# Mutating a minibinder against a putative restriction endonuclease

The target is a putative restriction endonuclease domain-containing protein from the Terrabacteria group.

Target sequence: MILQTQNQMTLEEFLNLPPGEGDTTYELVDGKIFPKMSPKFHHSKLTRTFIKIIEEWSQERGEVCPEWSIKLTRQKRDWVPTPDLLYISHGRLPANWDENTACPVPPDLVIEIISPGQTFGQMIAKAKDYLNAGVSRVWVVDSQARSITVFYPDAAPQTYMGDELLVDSIFLGLEFPAETVFQMAKIPKL

Starting binder: NREIDLRDIREARRALAEAAERVRETGDPRATVPVVFGDEDPVPFTLDDLQEMLPYLIRRYARQ

Predicted starting complex, target first:
């Protein structure tokens, strides 16, 4: 369903939409809003698993937030996506931040979990948009392939599967085998 | 769906060839080409991006 796709909506109008209308989460792209599909069971279990892993690692270094919209720019126009999960360090967002609104700056990490009806190619394109907007890393999680692909701003992406250890120089001390995420989330192999 | 995945593979293959040509013509290894995945707007990709992603797209499709 496409609401108000022919009418331009300003950033301010979008950010002030009443909460709970229609139970549908929306994203703003070039003055148009698009619905975000509700998560399915595997998606929800993966989100919870990543929250546990990242929260344990980050402790008081930053915030890990599911379903928090971000005020970004895409092609020099307002873009307000809602990633499945984000991590933002206190170097980017002070620990005493307490405004009940969209994230005001690009986070350190965005995690997007592929849902039924989405393709990997679509997620690659979205990952590039996040990086161009100033996000430092994007993880695209594919429960079908049981893989995590890491996108970098200045290097080609890297895909981690099985026992391959996910590590990153900007997340010192965060490391885990890619397969562990799917096992912790109790997602059966097909 | 499989039909969209096949279109994405074809688009990535086309874009890879174009990106390689642009790198040769400009001498810029970071030269980009517009790539359309699914029904989305075009997004710029480098030769290196496409060289990493095309094999993965093919393997993912074959495993479905």
């Amino acid at each position: 369903m496409i609401l108000q796709t022919q009418n331009q909506m300003t950033l301010e109008e979008f950010l002030n939409l009443p909460p709970g209308e229609g139970d549908t989460t929306y994203e703003l792209v070039d003055g148009k809003i698009f619905p975000k599909m509700s998560p399915k069971f595997h998606h929800s279990k993966l989100t919870r698993t990543f929250i546990k892993i990242i929260e344990e690692w980050s402790q008081e270094r930053g915030e890990v937030c599911p379903e928090w919209s971000i005020k970004l720019t895409r092609q020099k126009r307002d873009w307000v996506p809602t990633p499945d999960l984000l991590y933002i360090s206190h170097g980017r967002l002070p620990a005493n931040w307490d405004e009940n609104t969209a994230c005001p700056v690009p986070p350190d990490l965005v995690i997007e979990i592929i849902s039924p009806g989405q393709t990997f190619g679509q997620m690659i394109a979205k990952a590039k948009d996040y990086l161009n907007a100033g996000v430092s890393r994007v993880w695209v999680v594919d429960s079908q392939a049981r893989s995590i692909t890491v996108f970098y701003p200045d290097a080609a992406p890297q895909t981690y599967m099985g026992d391959e250890l996910l590590v990153d120089s900007i997340f010192l001390g965060l490391e885990f085998p890619a397969e562990t995420v799917f096992q912790m989330a109790k997602i059966p192999k097909l | 769906n499989r039909e969209i995945d096949l279109r994405d593979i074809r688009e990535a293959r086309r874009a890879l060839a174009e990106a390689a040509e642009r790198v040769r013509e400009t001498g810029d290894p970071r030269a980009t080409v517009p790539v359309v995945f699914g029904d989305e707007d075009p997004v710029p990709f480098t030769l290196d991006d496409l060289q990493e992603m095309l094999p993965y797209l093919i393997r993912r499709y074959a495993r479905q």

All structures and effects on binding described here are computed, not measured.

## Round 1: Position 53

Mutating methionine 53 to isoleucine, in the binder's second helix, comes out ahead in the prediction. Met53 lies against the target's Ile124, Phe151 and Pro157, whereas Ile53 keeps only Ile124. Elsewhere, binder Arg60 and Arg63 gain hydrogen bonds to target Gln144 and the Ala145 backbone, respectively, so a compact, branched side chain may seat the helix better. This variant becomes the parent sequence, the best design so far and the basis for further mutation.

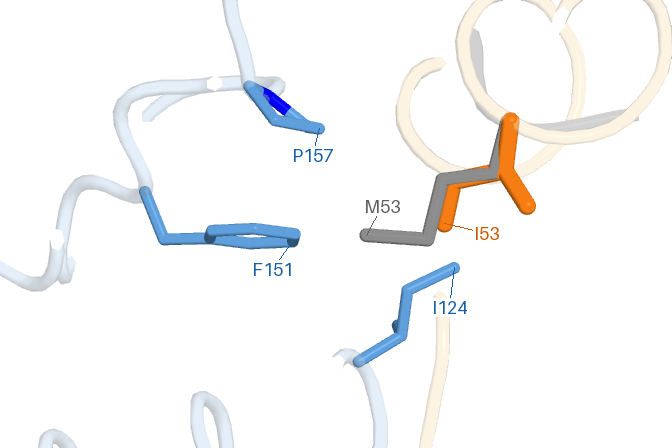
Methionine 53 (gray) to isoleucine (orange), with target Ile124, Phe151 and Pro157 in blue. The close-ups each come from a single predicted structure, whose polar contacts are dashed; the text follows the consensus of the predictions, so the two can differ.

## Round 2: Position 45

The calculation favors phenylalanine 45 to leucine, in the binder's second strand. The ring rests on target Ile124 and Lys128, while the smaller leucine only grazes Lys128. These contacts do not explain the gain. Leu45 joins the parent sequence.

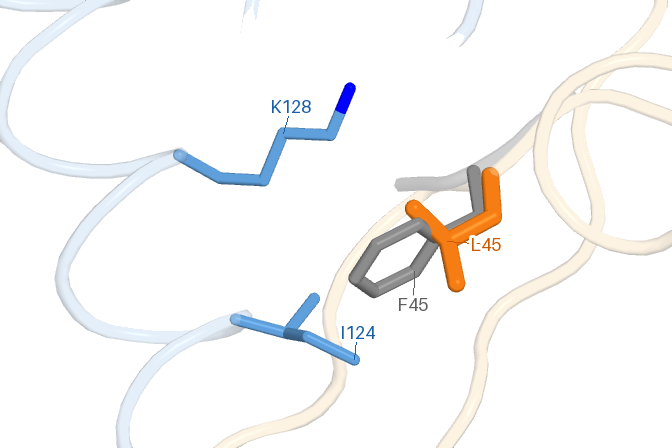
Phenylalanine 45 to leucine, beside target Ile124 and Lys128.

## Round 3: Position 60

Arginine 60 to tyrosine, in the second helix, scores far below the parent sequence. Tyrosine touches target Phe120 and Asp142 and hydrogen-bonds to the Gln118 backbone, but it cannot form arginine's salt bridge with Asp142. The charge pair probably matters more than the new contacts, and Arg60 stays.

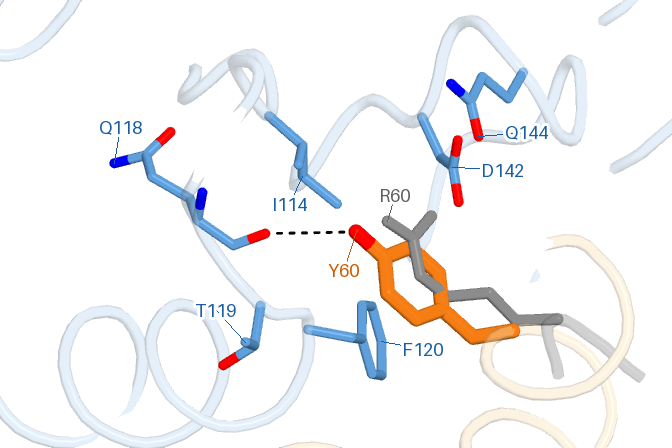
Arginine 60 to tyrosine, with target Gln118, Phe120 and Asp142.

## Round 4: Positions 15 and 41

Alanine 15 to lysine and aspartate 41 to proline together come out far behind in the prediction, with no reliable placement of the binder. In the parent sequence, Ala15 in the first helix has no consistent target contact, while Asp41, in a loop, forms a salt bridge with target Arg74. Proline removes that charge and restricts the backbone, a plausible cause, though the pairing leaves the blame open. Neither mutation is kept.

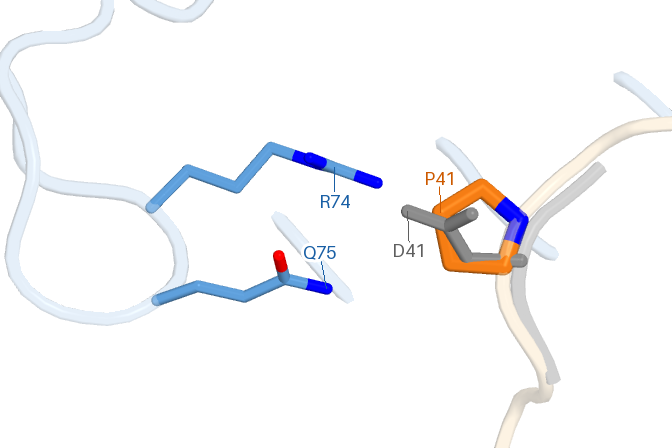
Aspartate 41 to proline, overlaid on the parent pose near target Arg74 and Gln75.

## Round 5: Position 52

Glutamate 52 to phenylalanine, in the second helix, is disfavored by the calculation. Glutamate merely brushes target Ala156 and Pro157, whereas the ring spreads over Thr149, Pro157, Gln158 and Thr159. Binder Asp41 also ends up near target Asp30, and repulsion between them may offset the added packing. Glu52 remains.

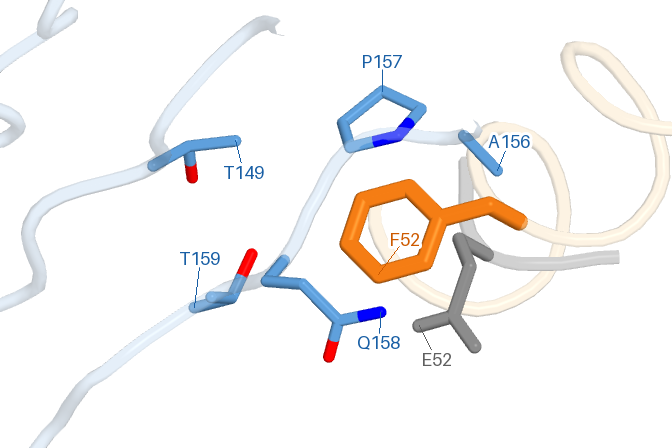
Glutamate 52 to phenylalanine, with target Thr149 and Ala156 through Thr159.

## Round 6: Position 60

Changing arginine 60 to glycine puts the binder far behind in the prediction, without a dependable bound structure. Glycine has no side chain to pair with target Asp142, and its flexibility may also weaken the helix. The parent sequence is unchanged.

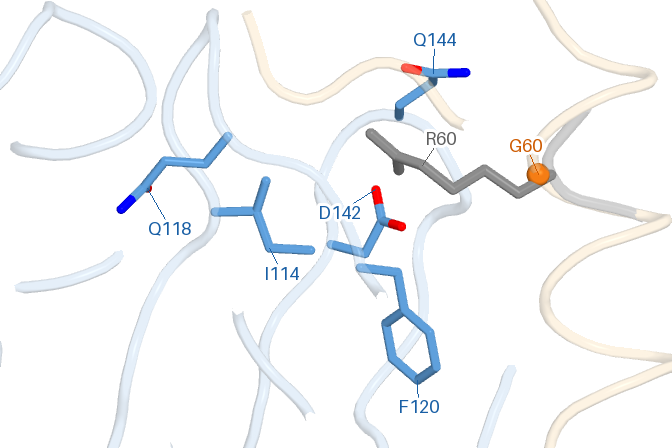
Arginine 60 to glycine, superimposed on the parent pose by target Phe120, Asp142 and Gln144.

## Round 7: Positions 56 and 63

Tyrosine 56 to glutamine with arginine 63 to alanine, both in the second helix, scores above the parent sequence. Tyr56 contacts target Phe120 and Thr159 and hydrogen-bonds to Asp142; the slimmer Gln56 keeps Phe120 and bonds to Ser147 instead. Position 63 trades target Ala145 for Gln144. Meanwhile, binder Asn1 picks up target Gln118 and Thr119, and binder Glu52 settles on target Pro157. Neither mutation can be credited alone, and both are carried forward.

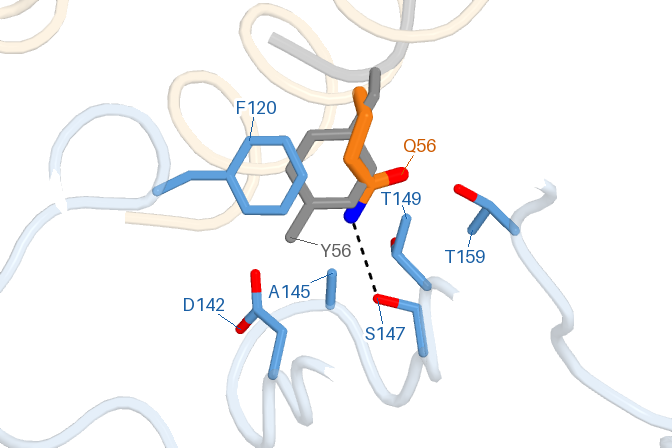
Tyrosine 56 to glutamine, among target Phe120, Asp142, Ser147 and Thr159.

## Round 8: Positions 8 and 37

The calculation strongly disfavors aspartate 8 to glutamate combined with phenylalanine 37 to aspartate. In the first helix, Glu8 turns a faint contact into a hydrogen bond with the target's Gly121 backbone. In the loop, Asp37 bonds to target Thr119 and the Gln122 backbone but gives up the ring's contact with Ile124. Binder Asn1 also lets go of the target. Polar bonds may be a poor exchange for hydrophobic packing here, although either mutation could be responsible. Both are dropped.

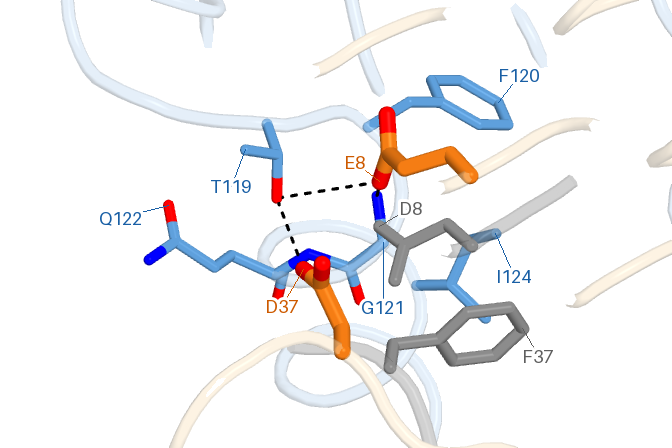
Aspartate 8 to glutamate and phenylalanine 37 to aspartate, with target Thr119, Gly121, Gln122 and Ile124.

## Round 9: Position 40

Glutamate 40 to valine, in a binder loop, scores about level with the parent sequence. Both side chains lie against target Gln122 and Ala125, suggesting that the charge is dispensable. Binder Asn1 loses its contacts with target Gly117 through Thr119 at no evident net cost. Valine is not adopted.

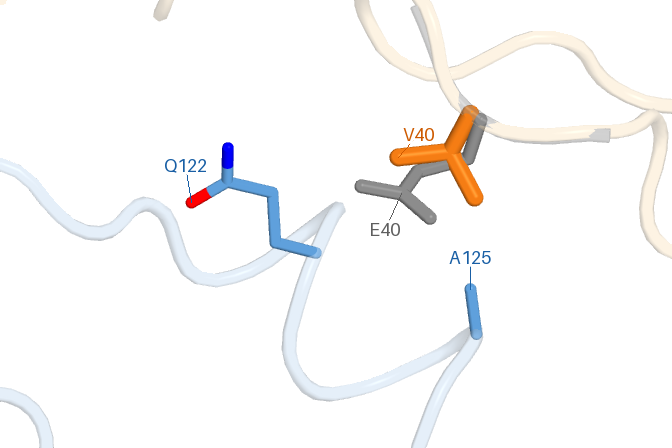
Glutamate 40 to valine, next to target Gln122 and Ala125.

## Round 10: Position 8

Aspartate 8 to serine comes out far behind in the prediction, and no convincing complex emerges. Asp8 only skims target Thr119 and Gly121, so its contacts do not account for so large a loss. The aspartate is retained.

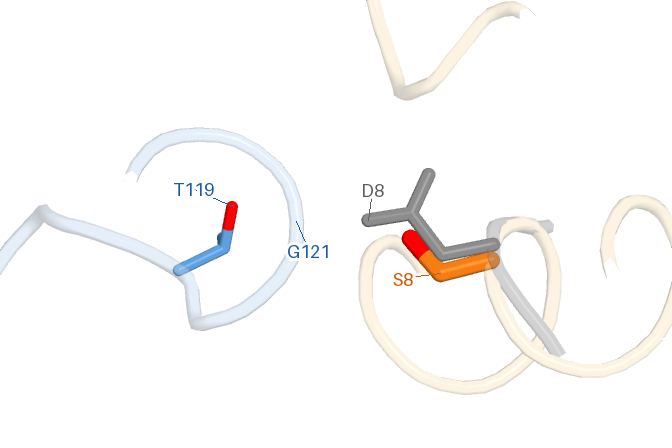
Aspartate 8 to serine, laid over the parent pose near target Thr119 and Gly121.

## Round 11: Position 53

Returning isoleucine 53 to methionine scores far below the parent sequence. Methionine adds target Phe151 to the Ile124 and Pro157 that isoleucine now touches, but the binder shifts. Its Asn1 and Gln56 lose their hydrogen bonds to the target's Gln118 backbone and Ser147. In keeping with round 1, the longer side chain seems to disturb the fit elsewhere. Ile53 stays.

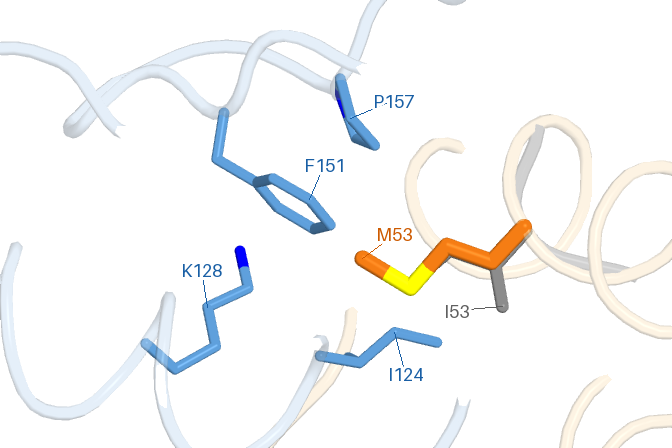
Isoleucine 53 to methionine, with target Ile124, Phe151 and Pro157.

## Round 12: Position 1

Asparagine 1 to tyrosine, at the binder's amino terminus, is heavily disfavored by the calculation, which leaves the binder's position uncertain. Asn1 nestles against target Gly117 and Thr119 and hydrogen-bonds to the Gln118 backbone. Since round 9 tolerates losing these contacts, the ring's bulk may be the trouble. The mutation is set aside.

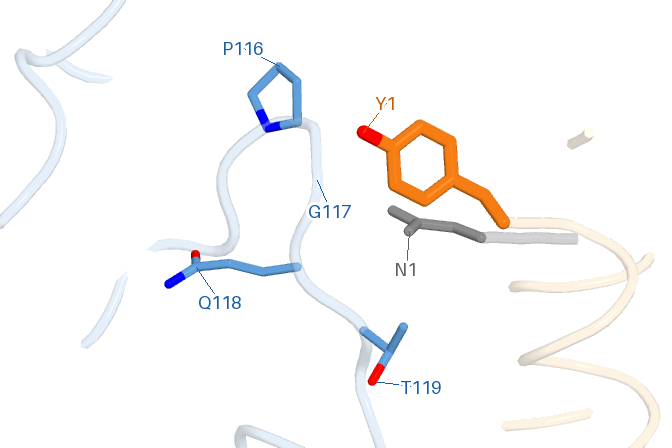
Asparagine 1 to tyrosine, placed on the parent pose beside target Pro116 through Thr119.

## Round 13: Positions 4 and 40

Isoleucine 4 to glutamine, in the first helix, and glutamate 40 to threonine jointly come out ahead in the prediction. Position 4 still meets target Thr119, and position 40 still meets Gln122 and Ala125. Binder Asn1 leaves target Thr119, and binder Arg60 loses a hydrogen bond to target Gln144. The contacts offer no clear reason for the gain, which belongs to the pair. Both enter the parent sequence.

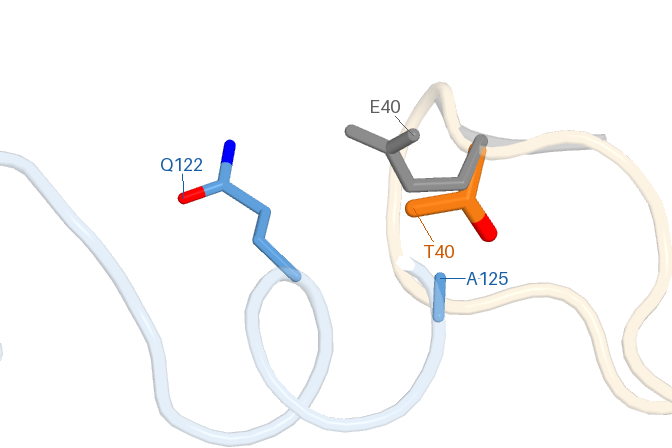
Glutamate 40 to threonine, against target Gln122 and Ala125.

## Round 14: Positions 41 and 60

With aspartate 41 to isoleucine and arginine 60 to glycine, the binder scores below the parent sequence. Ile41 touches target Gln75 but loses the hydrogen bond to it and the salt bridge with Arg74. Gly60 hardly reaches target Asp142, where arginine forms a salt bridge and also meets Ile114 and Gln144. The missing charge pairs probably explain the decline, though not why it is milder than in round 6. Neither mutation is retained.

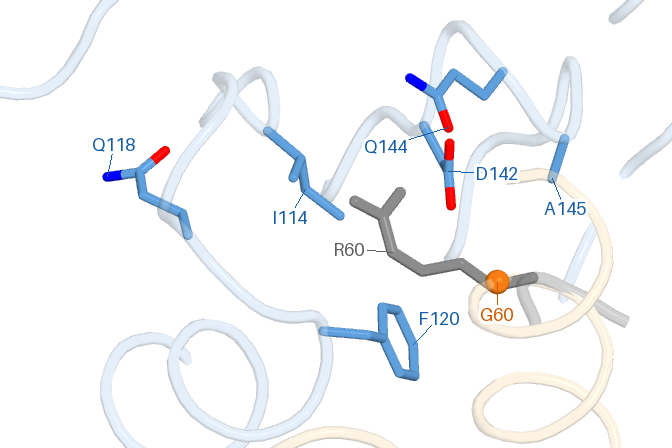
Arginine 60 to glycine, with target Ile114, Asp142 and Gln144.

## Round 15: Positions 4 and 53

Glutamine 4 to serine plus isoleucine 53 to leucine roughly ties in the prediction. The short serine nearly loses target Thr119, while leucine extends from Ile124 to Phe120, Phe151 and Pro157. Leucine appears acceptable, so touching Phe151 is unlikely to be methionine's fault in itself, although these mutations could be offsetting each other. The parent sequence stands.

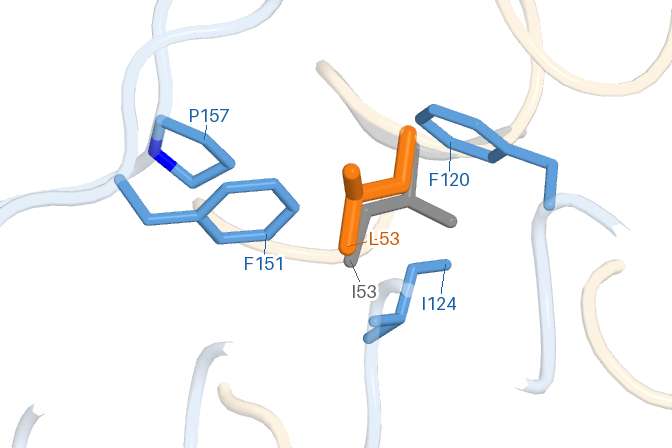
Isoleucine 53 to leucine, among target Phe120, Ile124, Phe151 and Pro157.

## Round 16: Position 52

The calculation disfavors glutamate 52 to tryptophan. Glutamate rests on target Pro157, and tryptophan covers Ala156 and Gln158 as well. As with phenylalanine, broader contact brings no benefit, suggesting that this site suits a smaller or charged side chain. Glu52 is kept.

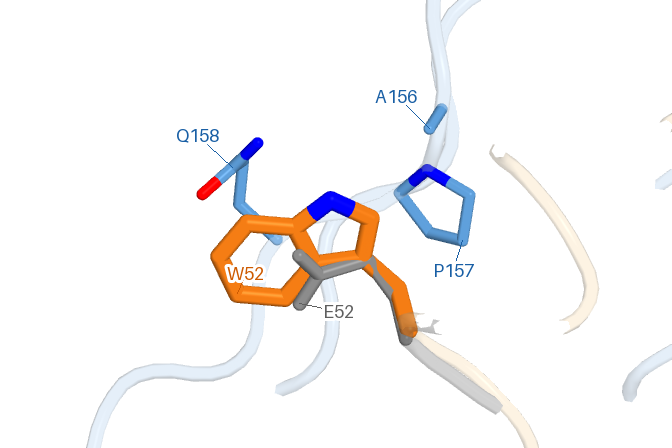
Glutamate 52 to tryptophan, along target Ala156, Pro157 and Gln158.

## Round 17: Positions 37 and 64

Phenylalanine 37 to histidine with glutamine 64 to histidine scores far below the parent sequence. The more polar His37 keeps target Gly121 but loses Ile124, and His64, at the binder's end, has only a glancing contact with target Gln144, where glutamine sits closely. The echo of round 8 points toward position 37, though neither round isolates it. Both mutations are discarded.

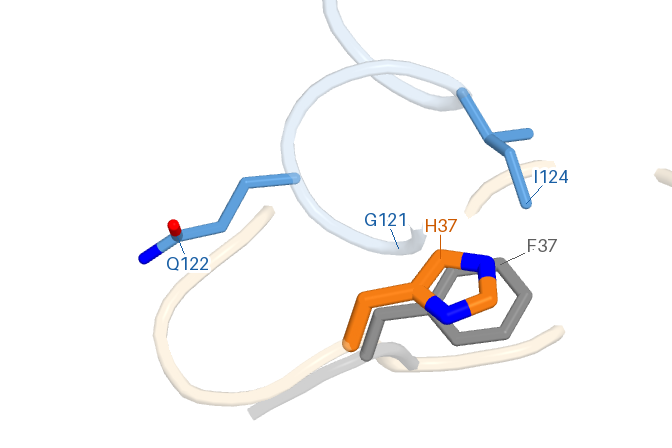
Phenylalanine 37 to histidine, near target Gly121, Gln122 and Ile124.

## What this target wants from a binder

The best design overall is the parent sequence from round 13, which comes out far ahead of the start in the prediction. It carries Gln4, Thr40, Leu45, Ile53, Gln56 and Ala63.

Final binder: NREQDLRDIREARRALAEAAERVRETGDPRATVPVVFGDTDPVPLTLDDLQEILPQLIRRYAAQ

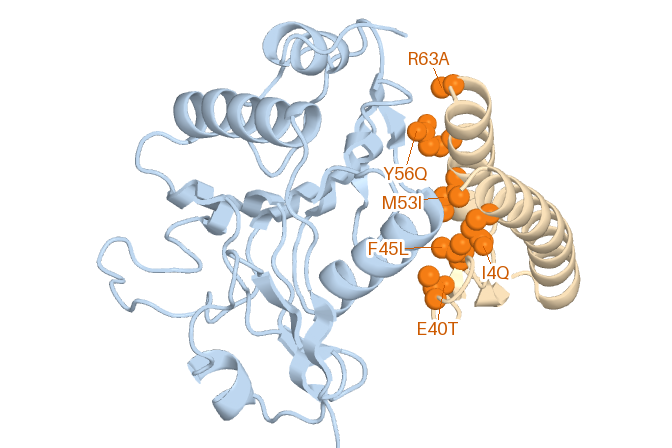
The final complex, with the target pale blue, the binder pale orange and side chains that differ from the start as orange spheres.

The predictions favor hydrophobic cover for the target helix bearing Phe120 and Ile124, supplied by binder Phe37, Leu57 and a branched residue at 53. Around this patch they favor complementary charges: binder Arg60 with target Asp142 and, less directly tested, binder Asp41 with target Arg74. Binder Asp49 also pairs with target Lys128 but is never varied.

Elsewhere on the binder, the calculation prefers Asn1, Asp8 and Leu45, along with Gln56 and Ala63 as one pair and Gln4 and Thr40 as another. It disfavors methionine at 53, aromatic rings at 1, 52 and 60, glycine at 60, serine at 8 and probably polar residues at 37. Touching more of the target does not by itself improve predicted binding.